# Mutating a minibinder against a phage terminase

The target comes from the large subunit of a phage terminase, the motor that packages viral DNA into the capsid. Its binding site is a patch of short helices and loops mixing hydrophobic and charged side chains. All structures and binding outcomes here come from a model, and none has been measured.

Target sequence: MKIPISDLLIVGAWDIAQGKNARSCYNSVITLGKHEPTGYIFVLDEYASKEPAHVYIDVIIRKIKQYRHRSFNVETINAQHEYYRQLQERVRQEGLYTCRVNDVKSHKSSKDERIQSMEPMLHNKTLILNDRHTMLLDQMAQYPFGDYVDSLDALQQALESVFRPKTRLVKKPGWL

Starting binder, 67 residues: MEEYKYLKDQIVRYMLKKAAKLGFNDPELFKKILEEYLKKPPKTFKEEMIKLQKAYKKFLKEAEKNQ

A model of the two together, with the target as the first chain:
């Protein structure tokens, strides 16, 4: 309310749940908004369920239309790469040209290691949430012992997009 | 009314809401117990969550005794 949504850099991430271990059985979609002047990062939306991944493409398209994401990360492994391609094609077909869909490779780091990479953001007063984001709050309240971390992993992936482009590519001009 | 709060404050609020659904509606007791566990500031998010969880478990035990 204090900061209008139009002032935010909006990014999203999708942690696809299929064929994963017990800690990764939910599809999770996180939308973040960064307010550049203050550095605050808001969790604007979460959507997590055991619904199959093919349902999520329609969900994500509706959210991109609603929030106008500048980027959307999809974490993929082998079979999940097809969902990335389907989302990318749908974004193109729907004319949502301002949203870049990124294929974020599944990597050798554990989910716990990826979540720990967020430590500065989680420990300081930068990340701001609404009390309606109950899946994320429940997973954080149970971390590191909880059964599910899908929303935390989606959060980590979305946070990486908040820092793109990096300072190396988009340096403050010398005239500032 | 929906409120945006810093992460840690939202987690505490979330824990209090869960306890209230279980019939343990005593936010002052939880705050008192939590202050004890946070006297030494946690250095990491993981350490902080473990302390909140321990405080929450102790809160439920003490709240149950007071009923």
């Amino acid at each position: 309310m204090k900061i209008p949504i139009s002032d935010l850099l909006i990014v999203g991430a999708w942690d696809i749940a299929q064929g994963k271990n017990a800690r990764s059985c939910y599809n999770s979609v996180i939308t973040l908004g960064k307010h550049e002047p203050t550095g605050y990062i808001f969790v604007l939306d979460e959507y997590a369920s055991k619904e199959p991944a093919h349902v999520y493409i329609d969900v994500i398209i509706r959210k991109i239309k609603q929030y106008r994401h500048r980027s959307f990360n999809v974490e993929t492994i082998n079979a999940q790469h097809e969902y990335y391609r389907q989302l990318q094609e749908r974004v193109r077909q729907e004319g949502l040209y301002t949203c870049r869909v990124n294929d974020v490779k599944s990597h050798k780091s554990s989910k716990d290691e990826r979540i720990q990479s967020m430590e500065p953001m989680l420990h300081n007063k930068t990340l701001i949430l609404n009390d309606r984001h109950t899946m994320l709050l429940d997973q954080m309240a149970q971390y590191p012992f909880g059964d599910y971390v899908d929303s935390l992993d989606a959060l980590q992936q979305a946070l990486e997009s908040v820092f793109r482009p990096k300072t190396r590519l988009v340096k403050k001009p010398g005239w500032l | 009314m929906e409120e945006y709060k810093y992460l840690k404050d939202q987690i505490v609020r979330y824990m209090l809401k869960k306890a209230a659904k279980l019939g343990f509606n005593d936010p002052e007791l939880f705050k008192k117990i939590l202050e004890e566990y946070l006297k030494k500031p946690p250095k990491t998010f993981k350490e902080e969550m473990i302390k909140l969880q321990k405080a929450y478990k102790k809160f439920l035990k003490e709240a149950e005794k007071n009923q």

The binder's first helix lies along target L122, L129, D131 and L137–A141, while its third helix meets target E119 and M140–F145. Each variant is compared with the baseline, the best design so far. Mutated residues always belong to the binder, and the partners they contact belong to the target.

## R13→Y, T44→Y, I50→Y and Q53→Y

R13 forms a salt bridge with target D131, and T44 grazes E119 and H123. I50 rests on P144 and F145, while Q53 hydrogen-bonds to the backbone of A141 and Y143.

Assuming the binder acquires these tyrosines, the predicted complex is far less stable. The model cannot place the variant with confidence. Bulky rings may crowd the interface, but no single mutation can be blamed.

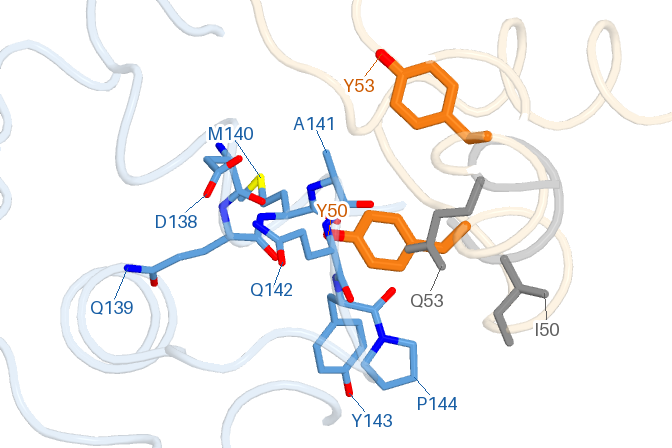
Q53→Y and I50→Y overlaid on the earlier pose near target A141–P144, with old side chains gray, new ones orange and target residues blue. Here and below, any dashes link polar atoms that lie close in one sampled model; the text goes by what most predictions agree on, which may be fewer bonds.

## E2→R, E3→K, Y4→I and Q10→R

E2 pairs with target R132, E3 skims L129–D131, and Y4 lies against F42 and I128–N130. Q10 hydrogen-bonds to the backbone of L129.

From what the model says, this set likely diminishes binding. R10 gains a salt bridge with D131, but the pose shifts and I4 ends up against H123. Binder K5 and L7 lose their backbone bonds to the target, which may outweigh the new charge pair.

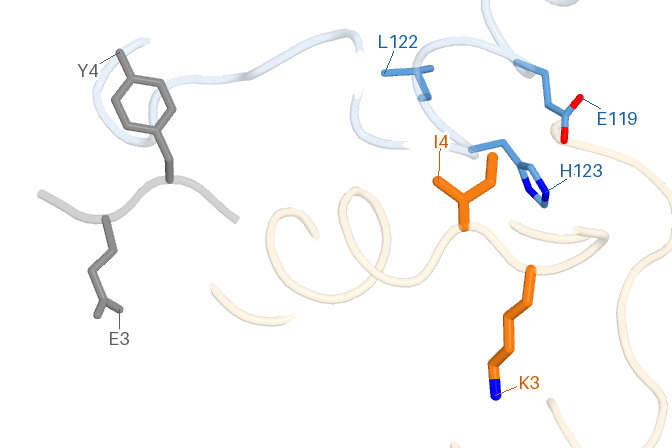
Y4→I and E3→K near target E119, L122 and H123, with the old binder overlaid on the new pose.

## K46→R

K46, in the third helix, leans on target Y143 and P144.

Introducing arginine is predicted to raise binding, and this becomes the baseline. R46 keeps both contacts and adds a hydrogen bond from its backbone to E119. Since that bond uses the main chain, any benefit may come from how the helix sits.

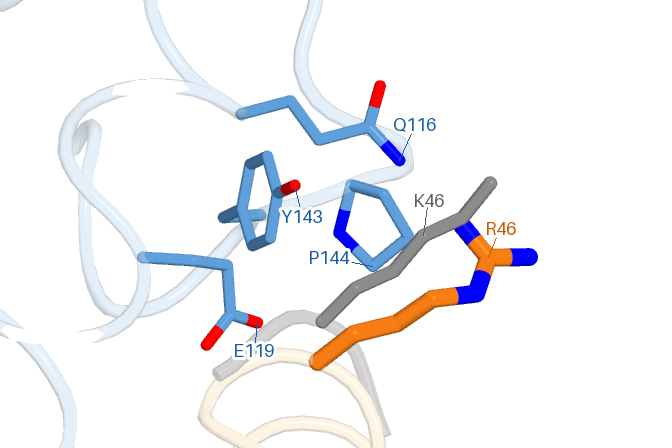
K46→R beside target Q116, E119, Y143 and P144.

## E3→K, K5→Y, Y6→S and Y14→R

E3 touches target N130, and K5 pairs backbones with L129. Y6 contacts Y40, K125 and I128, while Y14 covers L137, D138 and A141.

With these mutations in place, predicted binding falls. Y5 keeps the backbone pairing, K3 adds one with D131, and R14 forms a salt bridge with D138. However, S6 retains only K125, R14 leaves A141, and binder L7 slips off L122. Lost packing plausibly costs more than the new bonds return.

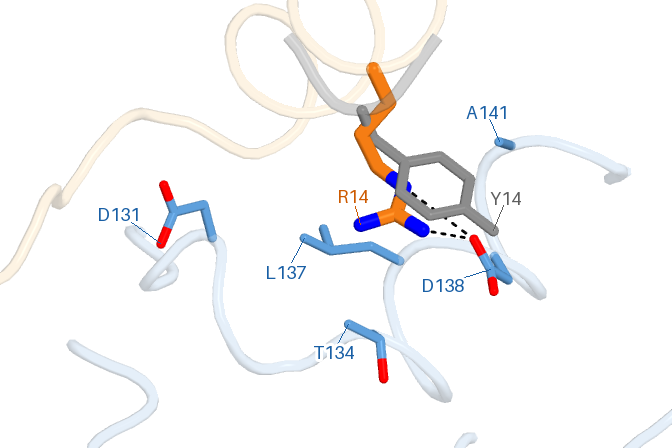
Y14→R beside target L137, D138 and A141.

## E3→G, Y6→L, M49→Q and Q53→N

E3 touches target N130, and Y6 contacts Y40, K125 and I128. M49 rests on Y143, and Q53 bonds to the backbone of A141 and Y143.

This variant, set against the baseline, is a stronger binder in the model, and all four mutations carry forward. G3 bonds to N130 through its backbone, while L6 touches only K125. Q49 adds hydrogen bonds to the backbone of M140 and A141, and N53 keeps the old bonds while reaching F145. Amides suit exposed main chain, which may explain the gain, though the credit cannot be divided.

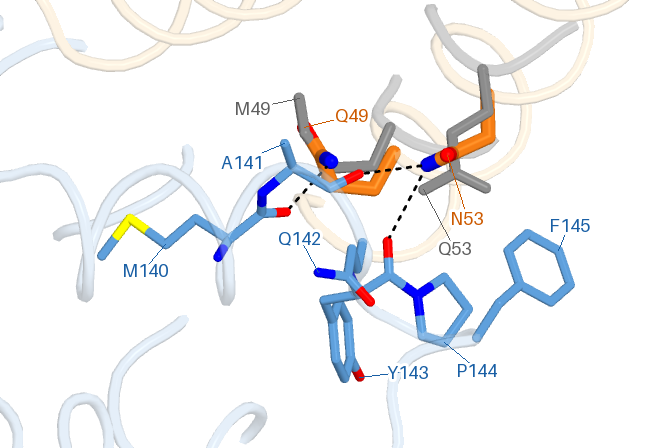
Q53→N and M49→Q along target M140–F145.

## Q10→I

Q10 hydrogen-bonds to the backbone of target L129 and nestles against L129–D131 and L137.

The thing to know about Q10→I is that it weakens the modelled interaction. Isoleucine touches the same residues but has no polar group to make that bond, suggesting that filling the space is not enough.

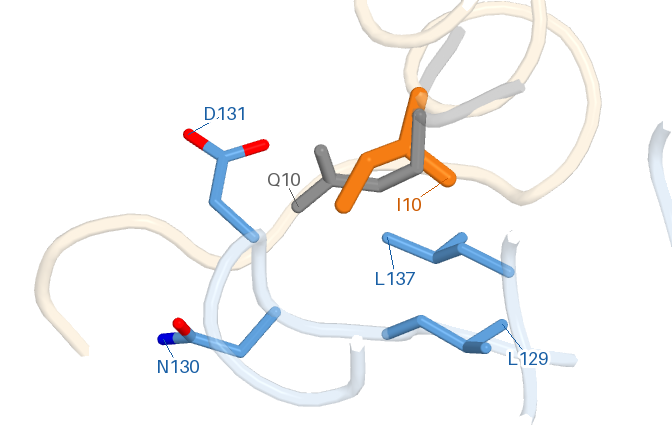
Q10→I among target L129, N130, D131 and L137.

## Y4→L and K43→Q

Y4 lies against target F42, I128–N130 and H133, with hydrogen bonds to V43 and R132. The backbone of K43 bonds to H123.

Assuming the binder takes both mutations, the predicted complex is about as stable as before, so the baseline stays. L4 moves to H123, which Q43 only brushes, and binder Q10 gains a bond to the backbone of L127. The tyrosine's extensive contacts appear replaceable.

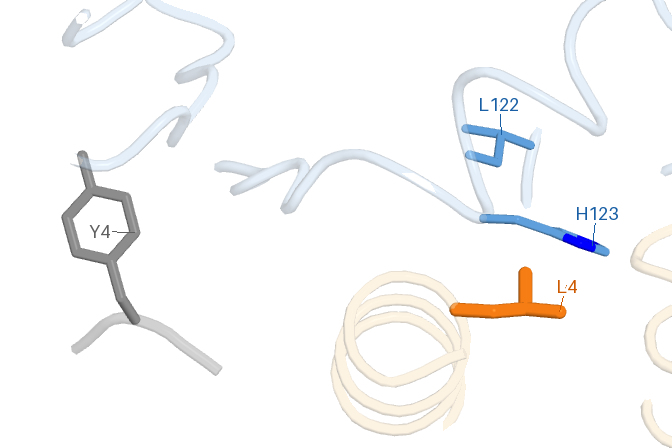
Y4→L near target L122 and H123, with the old binder overlaid on the new pose.

## Q10→E

This mutation swaps the amide that bonds to the backbone of target L129 for a similarly shaped carboxylate.

From what the model says, Q10→E likely reduces binding. E10 still touches L129 and D131, but the hydrogen bond is gone. Like isoleucine, charged glutamate cannot donate one from its side chain, and it may also repel D131.

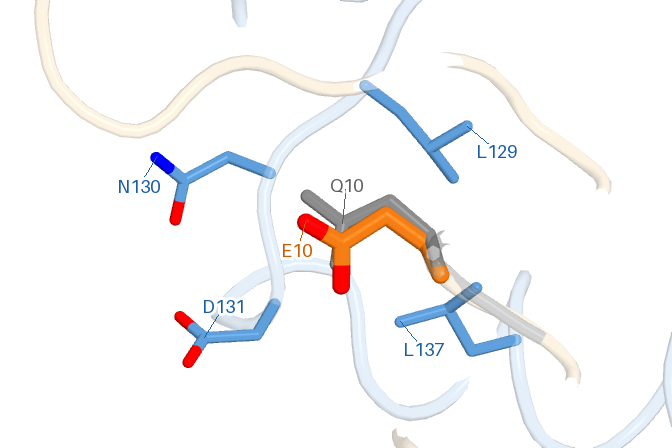
Q10→E beside target L129, N130, D131 and L137.

## M1→A and L7→G

M1 touches target L8, F42 and L44. L7 sits among L122, L129 and M140 and pairs backbones with L127.

Introducing these smaller residues is predicted to lower binding sharply. A1 makes almost no contact, and G7 keeps only the backbone bond. Glycine probably leaves a hydrophobic hollow unfilled and loosens the helix, although M1→A may contribute.

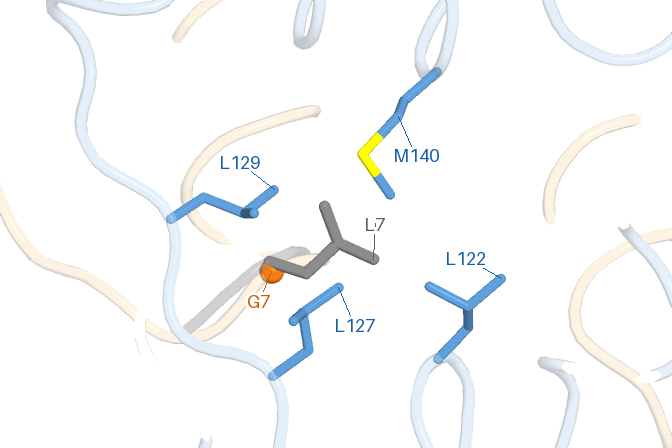
L7→G amid target L122, L127, L129 and M140.

## L6→I, Q10→M, M15→W and F45→I

L6 touches target K125, Q10 bonds to L129, and M15 rests on A141. F45 fits against L122, M140 and Y143.

With this set in place, predicted binding falls steeply, and no reliable pose emerges. Losing both the amide at 10 and the ring at 45 could be responsible, as could the bulk of tryptophan.

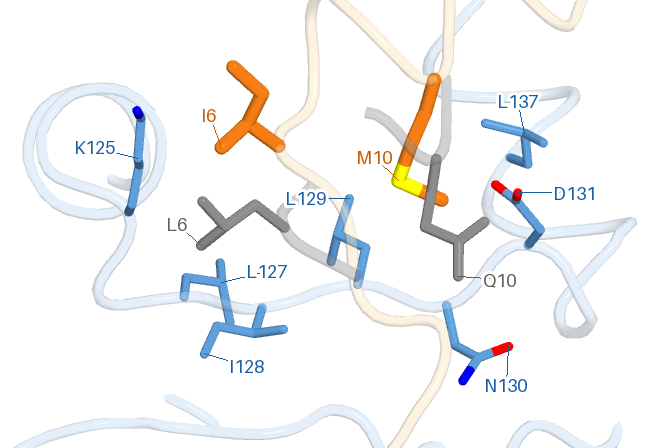
Q10→M and L6→I near target K125 and L127–D131.

## Y4→T, R13→H, Y14→K and P42→H

Y4 lies against target F42 and I128–N130, and R13 pairs with D131. Y14 covers L137 and A141 and bonds to D138, while P42 grazes H123.

This variant is predicted to be a far weaker binder than the baseline. Its placement is too uncertain for contacts to explain why, though the loss of two interface rings is a candidate.

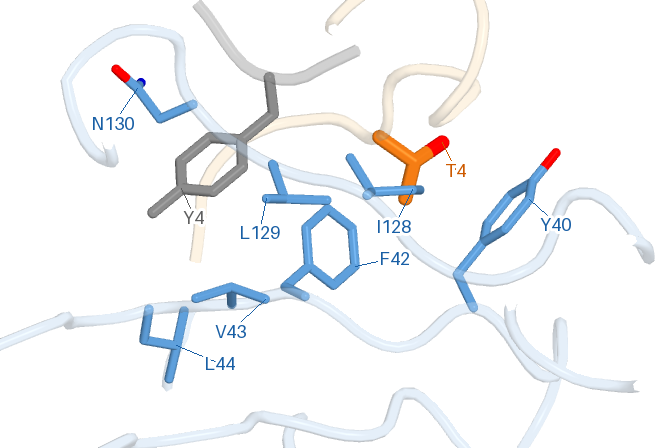
Y4→T overlaid on the earlier pose near target F42 and I128–N130.

## R13→H

Here the arginine that forms a salt bridge with target D131 changes alone.

The thing to know about R13→H is that it leaves the modelled interaction roughly unchanged, and the baseline stays. H13 hardly reaches D131. The bridge seems dispensable, perhaps because binder K17 pairs with the same aspartate.

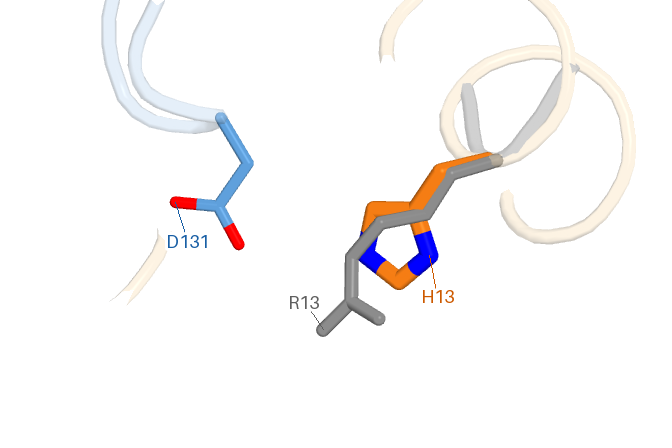
R13→H beside target D131.

## R46→K

R46 leans on target Y143 and P144, and its backbone bonds to E119.

Assuming the binder returns to lysine, the predicted complex is about as stable, so arginine stays. K46 keeps the packing and trades the E119 bond for a salt bridge with D112. Arginine's earlier advantage may therefore be modest or depend on its neighbors.

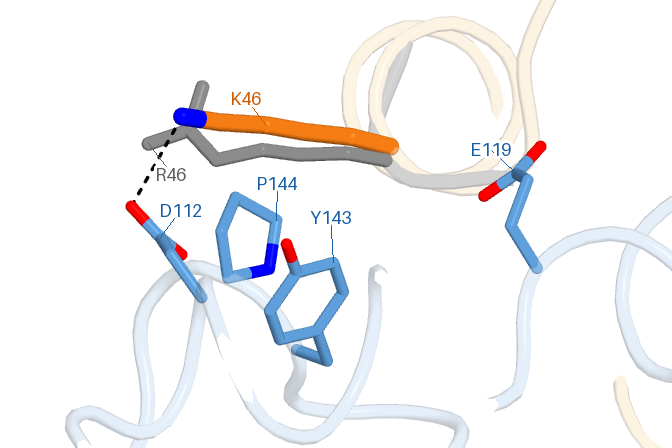
R46→K among target D112, E119, Y143 and P144.

## L6→W, I11→V, Y14→K and R46→M

L6 touches target K125, and I11 sits on M140 and A141. Y14 covers L137, D138 and A141, and R46 meets E119, Y143 and P144.

From what the model says, this combination likely diminishes binding greatly. There is no trustworthy pose to inspect. Every variant that replaces Y14 has fared worse, but always alongside other mutations.

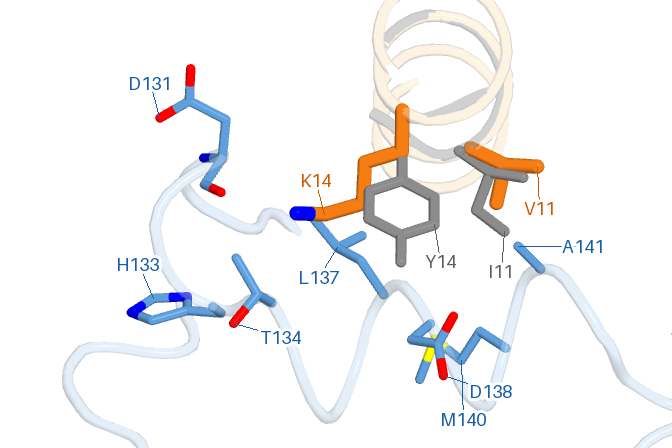
Y14→K and I11→V overlaid on the earlier pose near target L137, D138, M140 and A141.

## P42→Y and R46→I

P42 only skims target H123, whereas R46 engages E119, Y143 and P144.

Introducing this pair is predicted to lower binding substantially. Y42 finds no lasting partner, and I46 keeps only Y143. A short, branched, uncharged residue may suit this spot near acidic D112 and E119 poorly, though tyrosine could also disturb the binder's loop.

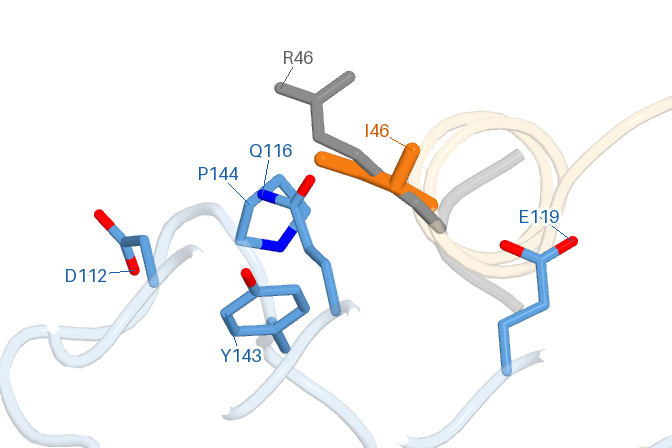
R46→I near target D112, E119, Y143 and P144.

## G3→D and F45→L

The backbone of G3 bonds to target N130. F45 fits against L122, M140 and Y143, with a backbone bond to E119.

With both mutations in place, predicted binding drops a long way. D3 moves to H123, and L45 contacts only E119. Leucine apparently cannot fill the ring's place, although the displaced N-terminal loop may matter too.

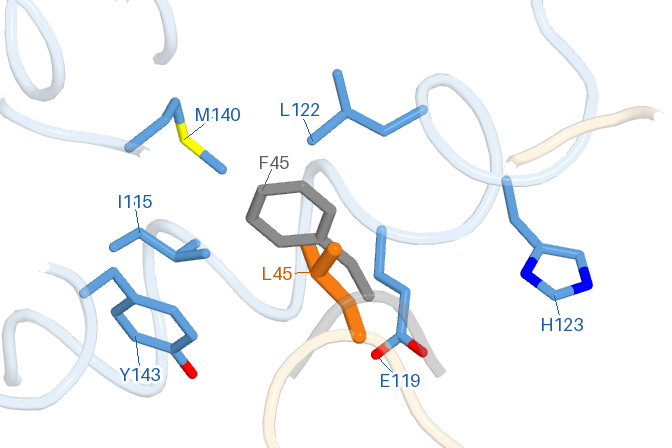
F45→L near target E119, L122, M140 and Y143.

## K17→F and P42→A

K17 forms a salt bridge with target D131, and P42 grazes H123.

This variant is a roughly equivalent binder in the model, and the baseline stays. F17 has no consistent contact, while A42 takes over the backbone bond to H123 from binder K43. Binder R13 is still available to D131, which may cushion the loss.

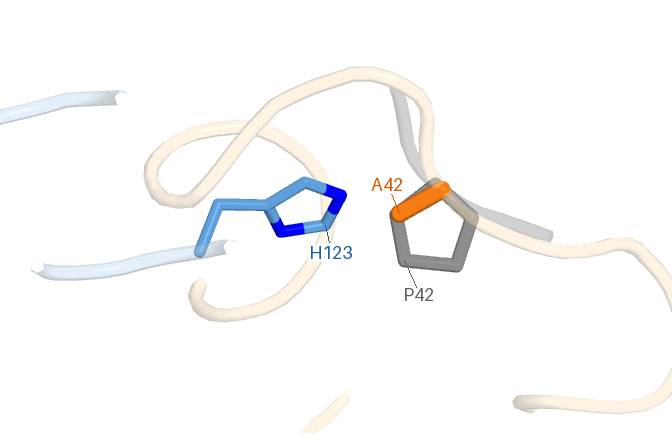
P42→A beside target H123.

## E35→D and E48→Q

E35, in the second helix, has no persistent target contact, and E48 only brushes target H123.

The thing to know about this pair is that it strengthens the modelled interaction, so both mutations are kept. Neither new residue holds a steady contact. Instead the pose shifts: binder M1 leaves target L8, F42 and L44, G3 bonds to N124, and Y4 bonds to E119. Removing a negative charge might ease the approach to an acidic surface, but the local contacts do not explain the gain.

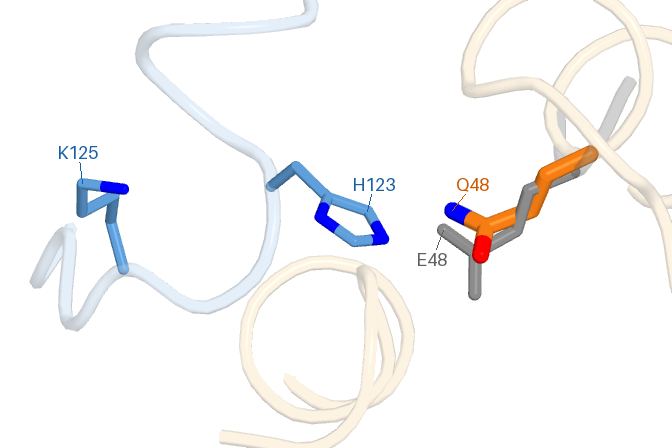
E48→Q near target H123 and K125.

## The resulting design

This last variant is the best overall, with a confidently modelled interface and far better predicted binding than the start. It carries E3→G, Y6→L, E35→D, K46→R, E48→Q, M49→Q and Q53→N.

Final sequence: MEGYKLLKDQIVRYMLKKAAKLGFNDPELFKKILDEYLKKPPKTFREQQIKLNKAYKKFLKEAEKNQ

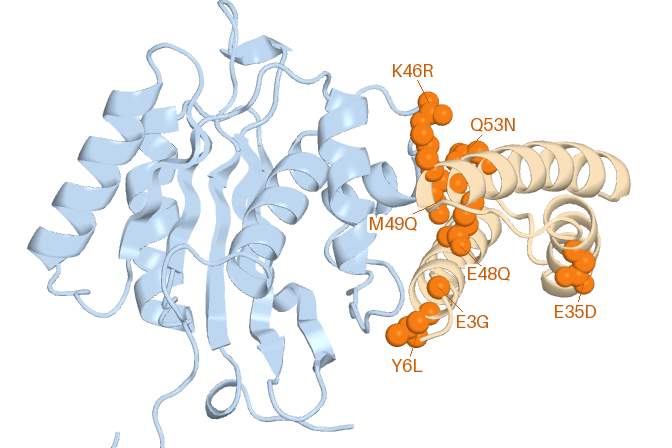
The final complex, with the target pale blue, the binder pale orange and side chains that differ from the start as orange spheres.

## What this target wants

The predictions favor a hydrophobic center, with binder L7, I11 and F45 covering target L122, L129, M140 and Y143. Beside it, binder Y14 spans target L137 and D138, and I50 meets P144 and F145. Support for these comes from contacts and combined mutations, so their individual worth is uncertain.

They also favor neutral amides facing the target's backbone. The clearest case is binder Q10 at target L129, with Q49 and N53 playing a similar role along M140–Y143. Position 46 suits a long, positive side chain, arginine or lysine, near target D112. Either binder R13 or K17 can give up its bridge to target D131, and the N-terminal loop can sit in more than one place.

The predictions argue against shrinking positions 7 and 45, removing the hydrogen-bond donor at 10, trading Y14 for a charged residue, or adding several bulky rings at once.